Antibody Fv variants against a Helicobacter DUF2018 family protein

Target, a DUF2018 family protein from Helicobacter: MDIFFEGTPLDKWKEIILNASPTLVGLELEALLERVAVYEALLEAQNIDIESAFKQYYFDEANKEILSAAKNNLAIDSMAKILGNYE

Starting Fv, numbered sequentially along each chain: VH: EVQLVQSGAEVKKPGSSVKVSCKASGYGFRVSSISWVRQAPGQGLEWMGEIIIFIDMANYAQKFQGRVTITADESTSTAYMELSSLRSEDTAVYYCARIIGTEDHIPYWGQGTLVTVSS VL: NFMLTQPHSVSESPGKTVTISCTRSSGSIRSGYVQWYQQRPGSAPTTVIYRYSERPSGVPDRFSGSIDSSSNSASLTISGLKTEDEADYYCQSLDFIRRHYVFGGGTKLTVL

This is the structural model for those sequences.
């Protein structure tokens, strides 16, 4: 059972992204894209087929709970950066 | 400077409840989480739960689920921990702490609150 | 949740170096930062290391932290031991799936 069933951090993150300062949201969204771009570059440097590796991880049932937790934890970190910069 | 200042020591009877407060200053209270950690006499640190303040979500250790309630009041920068159905085994020093898992800040601890449960 | 296992006690002489281990029972030590707390008798814990190896301002550089993926452990190393370092030391990490914080059992450091 998902311990966040009353509304997940990801759900609250979506609300903040839609309603916070466009400048702060823009900075955070760009930072997320930069992280993904860096991670993909590092994986390609190791000669990993990113599309294939993604599908293998994503569709493996053993990873479902881990991936859900990772998304929620990333959402918490992202919201803290947006709100901390605003305050 | 970051400070977490807790309410004073309490003496409680078995079966009652205790509510300990933790007033924060020197940082952005809303954008943080506060954990509660207890330490029975001569024992180690035991994490009880946290509140993620800006989304008003609490997360509890399985051992304390159903007996502990962690809340926060943003207007006073104060977190609270309430433990119900007290037993003698709940005698401990209770700490609030700004501890981390993946965050990029220094953890800080309150001074502790002794709760004694005796008949 | 996983467990973090520390030795119950360690001892060493002033001026020497001690290393305190913190071994994670399941899941990767890399899946959540490891913090180290010092607790002197009668006092609240204080942070000596966070995020595996970072020192807060005011913590002497003789305190250092590291991790070893092959043994799935973190270590606190204290060089140039002083009698004031005599304390209990706890490691702490995150159970990523449950978002539960886990403490090691603690290590009593004696400086003889």
């Amino acid at each position: 059972m998902d311990i966040f069933f009353e509304g997940t951090p990801l759900d609250k993150w979506k609300e903040i992204i839609l309603n916070a300062s466009p400048t702060l949201v823009g900075l955070e969204l760009e930072a997320l894209l930069e992280r993904v771009a860096v991670y993909e570059a590092l994986l390609e440097a190791q000669n990993i087929d990113i599309e294939s590796a993604f599908k293998q991880y994503y569709f493996d049932e053993a990873n479902k709970e881990i991936l859900s937790a990772a998304k929620n934890n990333l959402a918490i970190d992202s919201m803290a950066k947006i709100l901390g910069n605003y305050e | 400077e970051v400070q977490l200042v807790q309410s004073g020591a309490e003496v409680k009877k078995p079966g009652s409840s205790v509510k300990v407060s933790c007033k924060a200053s020197g940082y952005g209270f809303r954008v943080s989480s506060i954990s509660w950690v207890r330490q029975a006499p001569g024992q180690g640190l035991e994490w009880m739960g946290e509140i993620i303040i800006f989304i008003d979500m609490a997360n509890y250790a399985q051992k304390f689920q159903g007996r502990v309630t962690i809340t926060a009041d943003e207007s006073t920068s104060t977190a609270y921990m309430e433990l119900s159905s007290l037993r003698s085994e709940d005698t401990a020093v209770y700490y609030c702490a700004r501890i981390i898992g993946t965050e990029d800040h220094i953890p800080y601890w309150g001074q502790g609150t002794l709760v004694t449960v005796s008949s | 949740n996983f467990m973090l296992t520390q030795p119950h006690s360690v001892s060493e002489s002033p001026g020497k170096t001690v290393t305190i281990s913190c071994t994670r029972s399941s899941g990767s030590i890399r899946s959540g930062y490891v913090q180290w707390y010092q607790q002197r008798p009668g006092s609240a814990p204080t942070t000596v290391i966070y995020r595996y190896s970072e020192r807060p301002s005011g913590v002497p550089d003789r305190f250092s932290g590291s991790i070893d993926s092959s043994s799935n452990s973190a270590s606190l190393t204290i060089s140039g031991l002083k009698t004031e370092d005599e304390a209990d030391y706890y490691c702490q990490s995150l159970d990523f799936i449950r978002r539960h914080y886990v403490f090691g059992g603690g290590t009593k450091l004696t400086v003889l």

All structures and outcomes here are computed rather than measured, so read every effect on binding as a prediction.

1. What comes of changing light-chain isoleucine 97 to histidine, in CDR-L3? Prediction: The variant underperforms the starting design in silico. Ile97 rests against Glu65 and Ile66 on a target helix, whereas the histidine variant cannot be placed with confidence. A polar ring may be a poor substitute for an aliphatic side chain here. The starting design remains the reference, the best design so far and the basis for the next variant.

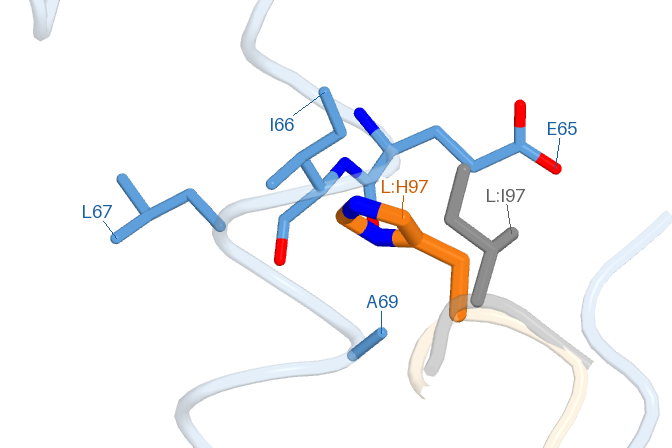
Light-chain isoleucine 97 (gray) to histidine (orange), overlaid on the reference pose, with target Glu65, Ile66, Leu67 and Ala69 in blue. Each close-up shows one of several predicted models, with close polar atoms joined by dashes; only those that persist from model to model count as bonds in the text.

2. How does light-chain phenylalanine 96 to leucine, in CDR-L3, fare? Prediction: The modelled interface holds about level, and the reference stays. Phe96 lies against target Ala69, Ala70 and Asn73, and its backbone hydrogen-bonds to Asn73. Leucine gives up the alanines but keeps both interactions with Asn73, suggesting that the aromatic ring is dispensable.

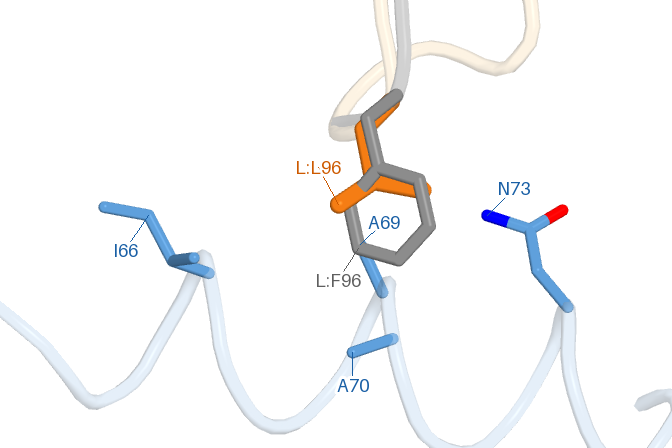
Light-chain phenylalanine 96 to leucine, with target Ile66, Ala69, Ala70 and Asn73.

3. What about heavy-chain phenylalanine 54 to leucine, in CDR-H2? Prediction: The modelled interface deteriorates, and the edit is dropped. Phe54 covers a hydrophobic helical patch formed by target Ile76, Met79, Ala80 and Leu83. With leucine, no reliable binding arrangement emerges. Both side chains are nonpolar, so the difference may lie in how their shapes fit this patch.

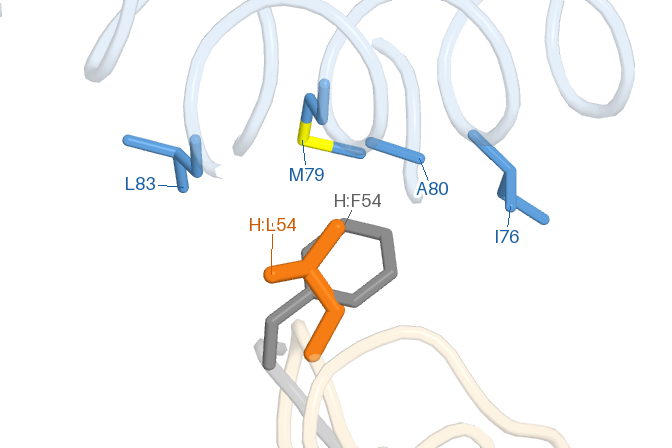
Heavy-chain phenylalanine 54 to leucine, with target Ile76, Met79, Ala80 and Leu83.

4. What is the effect of heavy-chain valine 31 to isoleucine, in CDR-H1? Prediction: The variant roughly matches the reference in silico and is not adopted. Although the binder shifts on the target, isoleucine meets the same target residues as valine, Leu83 and Gly84. The extra carbon seems to be accommodated without adding anything useful.

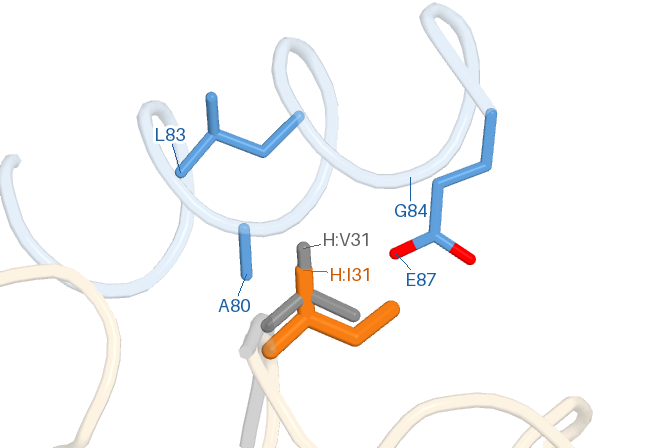
Heavy-chain valine 31 to isoleucine, with target Ala80, Leu83, Gly84 and Glu87.

5. What follows from heavy-chain isoleucine 55 to aspartate, in CDR-H2? Prediction: This variant underperforms in silico, so isoleucine stays. Ile55 nestles against target Pro9, Lys12 and Met79, while the aspartate variant's placement is uncertain. A carboxylate could in principle pair with the lysine, but losing nonpolar contact and stripping water from a charge probably cost more.

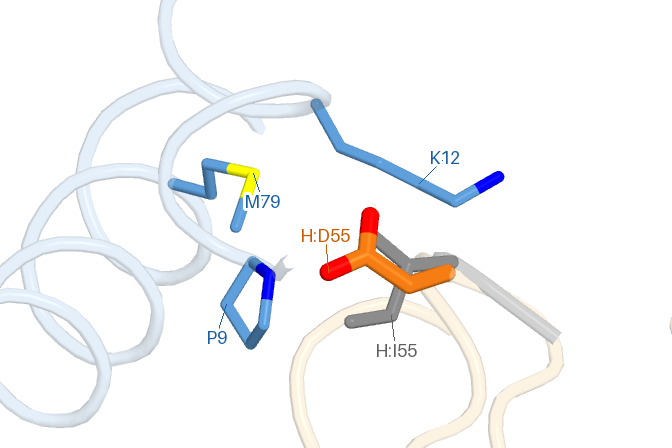
Heavy-chain isoleucine 55 to aspartate, overlaid on the reference pose, with target Pro9, Lys12 and Met79.

6. How does the design respond to heavy-chain arginine 30 to lysine, in CDR-H1? Prediction: The modelled interface is about as good as before, and the reference stands. Arg30 only grazes target Leu83, and lysine makes no consistent contact. Exchanging one long, positive side chain for another at the rim plausibly changes little.

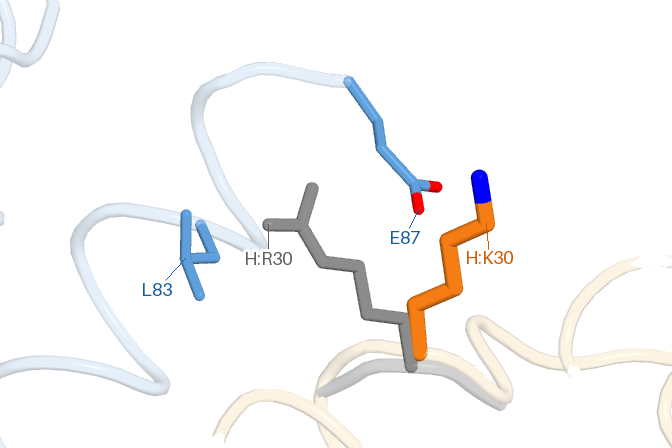
Heavy-chain arginine 30 to lysine, with target Leu83 and Glu87.

7. What if heavy-chain arginine 30 to phenylalanine, in CDR-H1, accompanies heavy-chain phenylalanine 54 to serine, in CDR-H2? Prediction: The modelled interface deteriorates, and neither edit is kept. In the reference, Arg30 brushes target Leu83 and Phe54 spans the hydrophobic patch from target Ile76 to Leu83. The variant has no dependable placement. A small, polar serine would likely leave that patch uncovered, though its effect cannot be separated from that of the new ring at position 30.

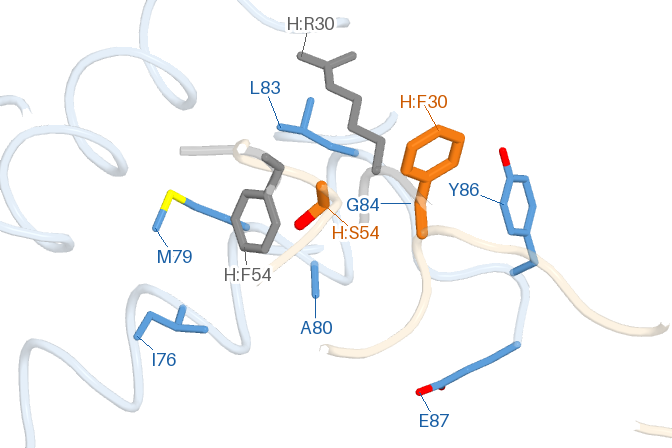
Heavy-chain phenylalanine 54 to serine and arginine 30 to phenylalanine, with target residues including Ile76, Met79, Leu83 and Tyr86.

8. Where does heavy-chain phenylalanine 54 to isoleucine leave the design? Prediction: It ends up about even with the reference in silico, and phenylalanine is retained. Of the ring's target partners, isoleucine keeps only Met79, but heavy-chain Val31 picks up target Ala80. That may offset the loss, although the contacts do not establish why isoleucine is tolerated where its isomer leucine is not.

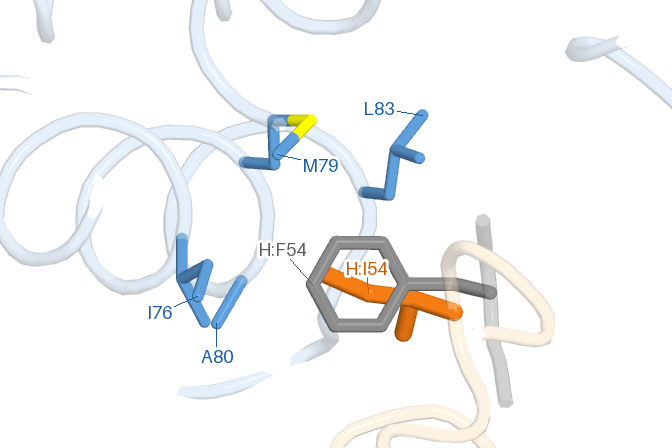
Heavy-chain phenylalanine 54 to isoleucine, with target Ile76, Met79, Ala80 and Leu83.

9. What does heavy-chain threonine 102 to serine do in CDR-H3? Prediction: The modelled interface neither improves nor deteriorates appreciably, leaving the reference in place. Thr102 hydrogen-bonds to target Asp77, while serine, despite keeping a hydroxyl, finds no lasting partner on the target. This particular bond therefore seems to contribute little.

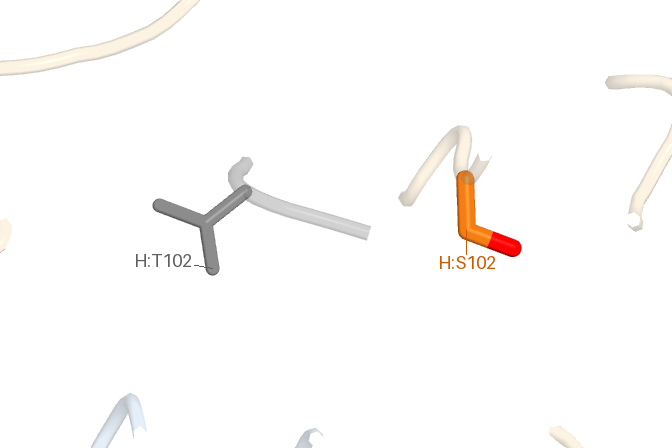
Heavy-chain threonine 102 to serine, with the reference overlaid on the new pose and no target residue near enough to draw.

10. What comes of heavy-chain alanine 58 to threonine, in CDR-H2? Prediction: The variant outperforms the reference in silico and takes its place. Neither residue is in steady touch with the target, so direct contacts do not explain the gain. The larger, beta-branched threonine might influence how the neighbouring loop sits.

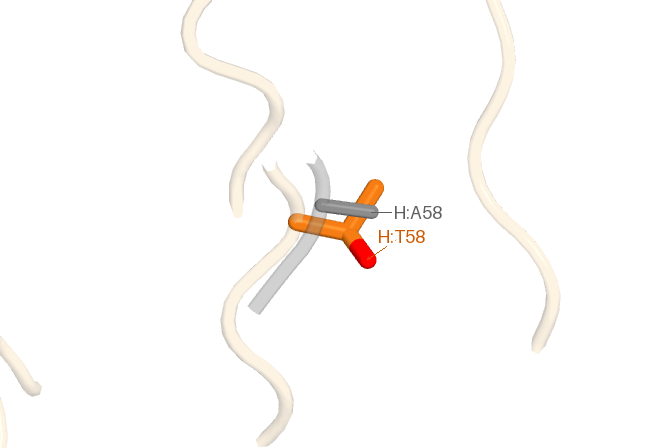
Heavy-chain alanine 58 to threonine, with no target residue close enough to show.

11. How does heavy-chain isoleucine 52 to glutamate, in CDR-H2, fare? Prediction: The modelled interface deteriorates sharply, and the edit is discarded. Ile52 makes a purely hydrophobic contact with target Ile76, and the glutamate variant cannot be positioned reliably. Pressing a charge against a side chain that offers neither a countercharge nor a hydrogen bond is the likely penalty.

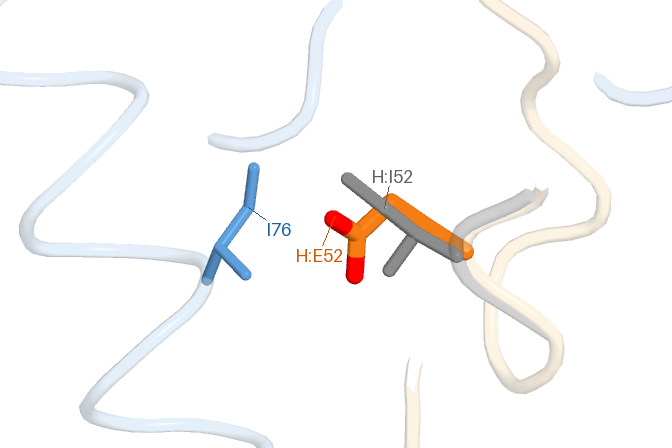
Heavy-chain isoleucine 52 to glutamate, with target Ile76.

12. What results from heavy-chain phenylalanine 54 to valine, in CDR-H2, plus heavy-chain threonine 102 to tyrosine, in CDR-H3? Prediction: The pair underperforms in silico and is set aside. Valine reaches only target Leu83, losing the ring's contacts with Ile76, Met79 and Ala80. Thr102 sits against target Ala80 in the current reference, whereas tyrosine leans on target Asn73. Thinner coverage of the hydrophobic patch is a plausible cause, but neither edit is tested alone.

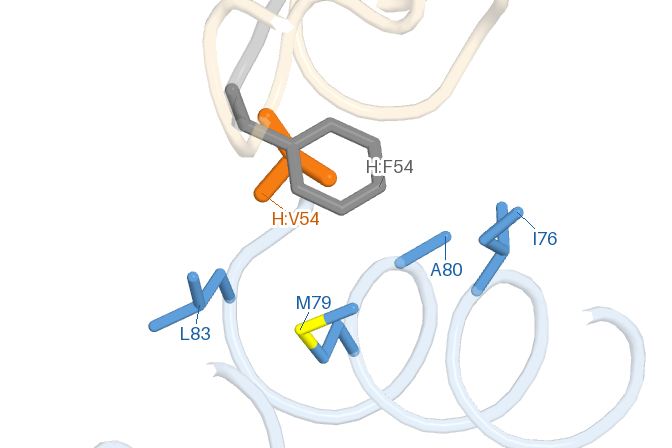
Heavy-chain phenylalanine 54 to valine, with target Ile76, Met79, Ala80 and Leu83.

13. What about heavy-chain glycine 101 to leucine, in CDR-H3? Prediction: The modelled interface improves, making this variant the reference. Gly101 only skims target Asp77, while leucine settles against target Ala80. Heavy-chain Val31 also moves onto that alanine, leaving target Leu83 and Gly84, and heavy-chain Ile55 loses target Pro9. Alanine's small side chain leaves room for nonpolar groups to approach the helix, and filling that space may outweigh the losses.

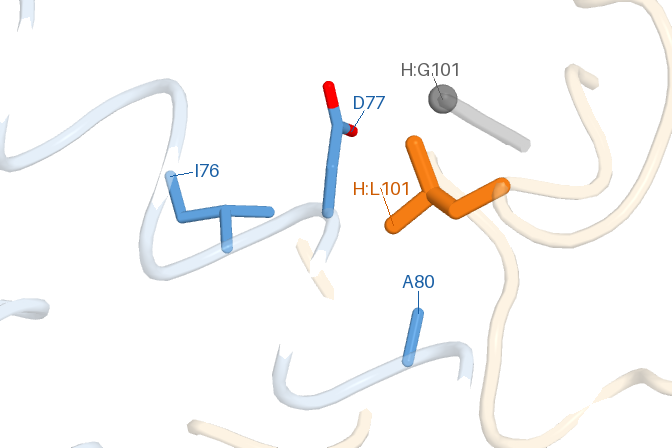
Heavy-chain glycine 101 to leucine, with target Ile76, Asp77 and Ala80.

14. What happens with heavy-chain valine 31 to aspartate, in CDR-H1, and light-chain isoleucine 97 to tyrosine, in CDR-L3? Prediction: The variant underperforms in silico by a wide margin, and both edits are dropped. In the reference, Val31 touches target Ala80, and Ile97 touches target Glu65 and Ile66. No trustworthy arrangement is found for the variant. A charge facing nonpolar surface, a bulky ring in place of isoleucine, or both could be responsible.

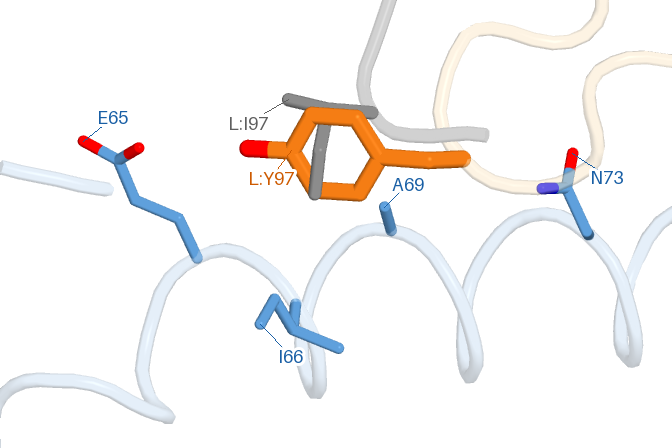
Light-chain isoleucine 97 to tyrosine, with target Glu65, Ile66, Ala69 and Asn73.

15. How do heavy-chain leucine 101 to valine, in CDR-H3, and light-chain phenylalanine 96 to lysine, in CDR-L3, act together? Prediction: The modelled interface deteriorates, so the reference is unchanged. The shorter valine loses target Ala80 and scarcely reaches Asp77, while heavy-chain Val31 trades target Ala80 for Leu83. Lys96 preserves the backbone hydrogen bond to target Asn73 but none of the ring's packing against Ala69, Ala70 and Asn73. Both edited sites shed contact, and either may account for the result.

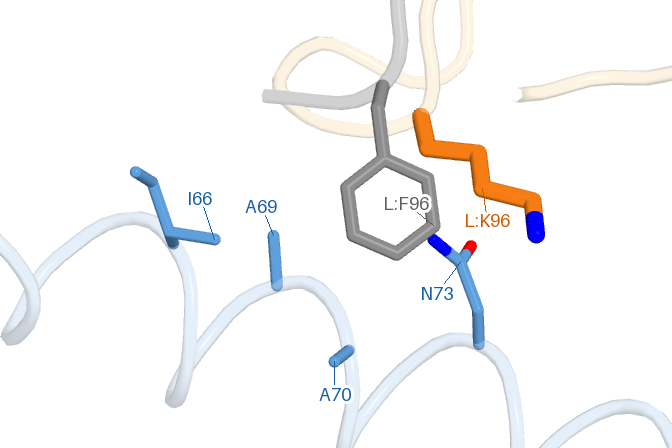
Light-chain phenylalanine 96 to lysine, with target Ile66, Ala69, Ala70 and Asn73.

16. What is the effect of heavy-chain threonine 102 to glycine, in CDR-H3? Prediction: This variant outperforms in silico and becomes the reference. Threonine's contact with target Ala80 gives way to a hydrogen bond between the glycine backbone and target Asp77. Heavy-chain His105 gains a hydrogen bond to the same aspartate, and heavy-chain Val31 regains target Leu83, although heavy-chain Leu101 leaves target Ala80. Glycine's flexibility may let the loop turn its hydrogen-bond donors toward the carboxylate.

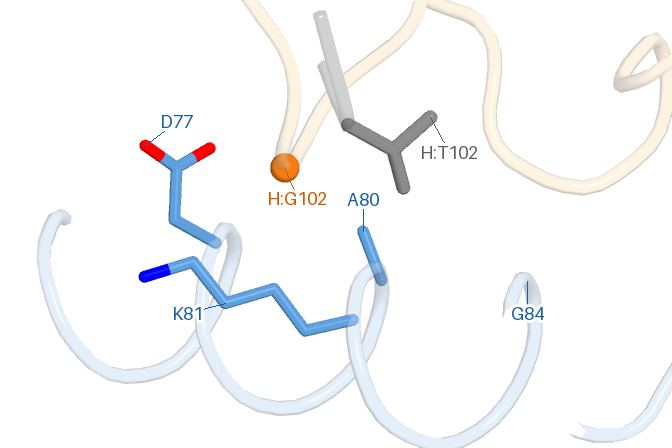
Heavy-chain threonine 102 to glycine, with target Asp77, Ala80, Lys81 and Gly84.

17. What follows from heavy-chain isoleucine 55 to leucine, in CDR-H2, with light-chain phenylalanine 96 to leucine, in CDR-L3? Prediction: The modelled interface improves, and both edits enter the reference. Ile55 at this stage contacts target Phe5, Lys12 and Met79, while Leu55 lies against target Ile76 and Met79. Leu96 keeps the ring's contacts with target Ala69, Ala70 and Asn73, retains the backbone hydrogen bond, and adds target Ile66. Each leucine thus reaches a new hydrophobic partner, which may explain the gain. The light-chain edit alone makes little difference in variant 2, but that is a different background, so neither edit can take sole credit.

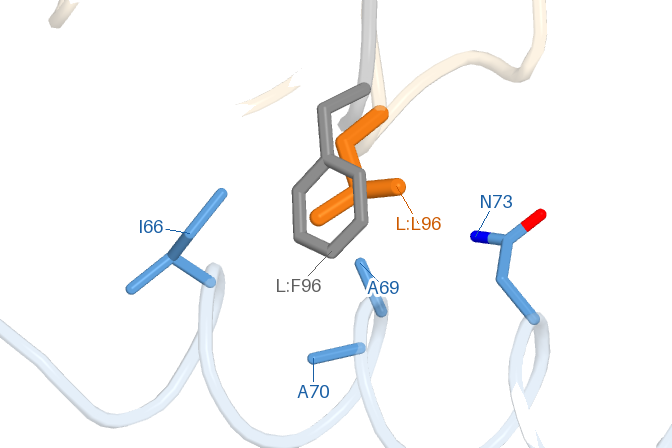
Light-chain phenylalanine 96 to leucine, with target Ile66, Ala69, Ala70 and Asn73.

Variant 17 is the best overall, far outperforming the starting design in silico with a confidently modelled interface. It carries heavy-chain Leu55, Thr58, Leu101 and Gly102, together with light-chain Leu96.

Its sequence: VH: EVQLVQSGAEVKKPGSSVKVSCKASGYGFRVSSISWVRQAPGQGLEWMGEIIIFLDMTNYAQKFQGRVTITADESTSTAYMELSSLRSEDTAVYYCARIILGEDHIPYWGQGTLVTVSS VL: NFMLTQPHSVSESPGKTVTISCTRSSGSIRSGYVQWYQQRPGSAPTTVIYRYSERPSGVPDRFSGSIDSSSNSASLTISGLKTEDEADYYCQSLDLIRRHYVFGGGTKLTVL

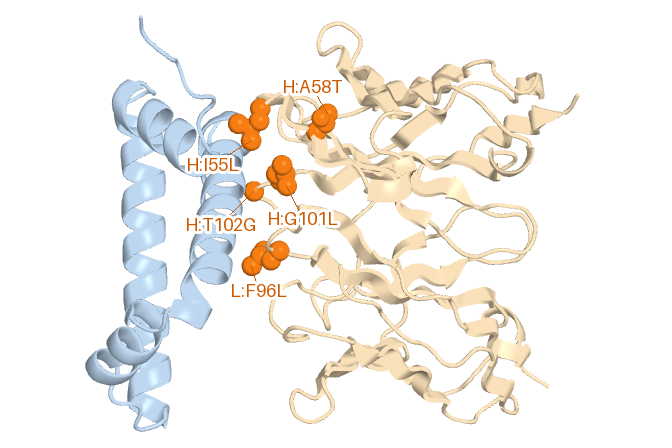
The whole final complex, with the target in pale blue, the binder in pale orange and the side chains that differ from the start as orange spheres.

What does this target want from a binder? The predictions favor nonpolar coverage of its helical surface, with hydrogen bonds to the polar residues set within it. Heavy-chain Val31, Ile52, Phe54 and Leu55 together cover target Ile76, Met79, Ala80, Leu83 and Gly84. Isoleucine is tolerated at heavy-chain positions 31 and 54, but leucine at 54 underperforms, so shape appears to matter alongside hydrophobicity. Aliphatic light-chain Leu96 and Ile97 suit the target stretch from Glu65 to Ala70.

Target Asn73 takes hydrogen bonds from light-chain Arg99 and the backbone of light-chain Leu96, while target Asp77 takes them from heavy-chain His105 and the backbone of heavy-chain Gly102. Heavy-chain Glu103 rests against target Asn85. The predictions also favor heavy-chain Thr58 and Leu101, although neither is a steady contact in the final complex.

They disfavor acidic residues at heavy-chain positions 52 and 55, and histidine at light-chain position 97. Less certainly, because the evidence comes from paired edits, they argue against heavy-chain Asp31, Ser54, Val54 and Val101, and light-chain Lys96 and Tyr97.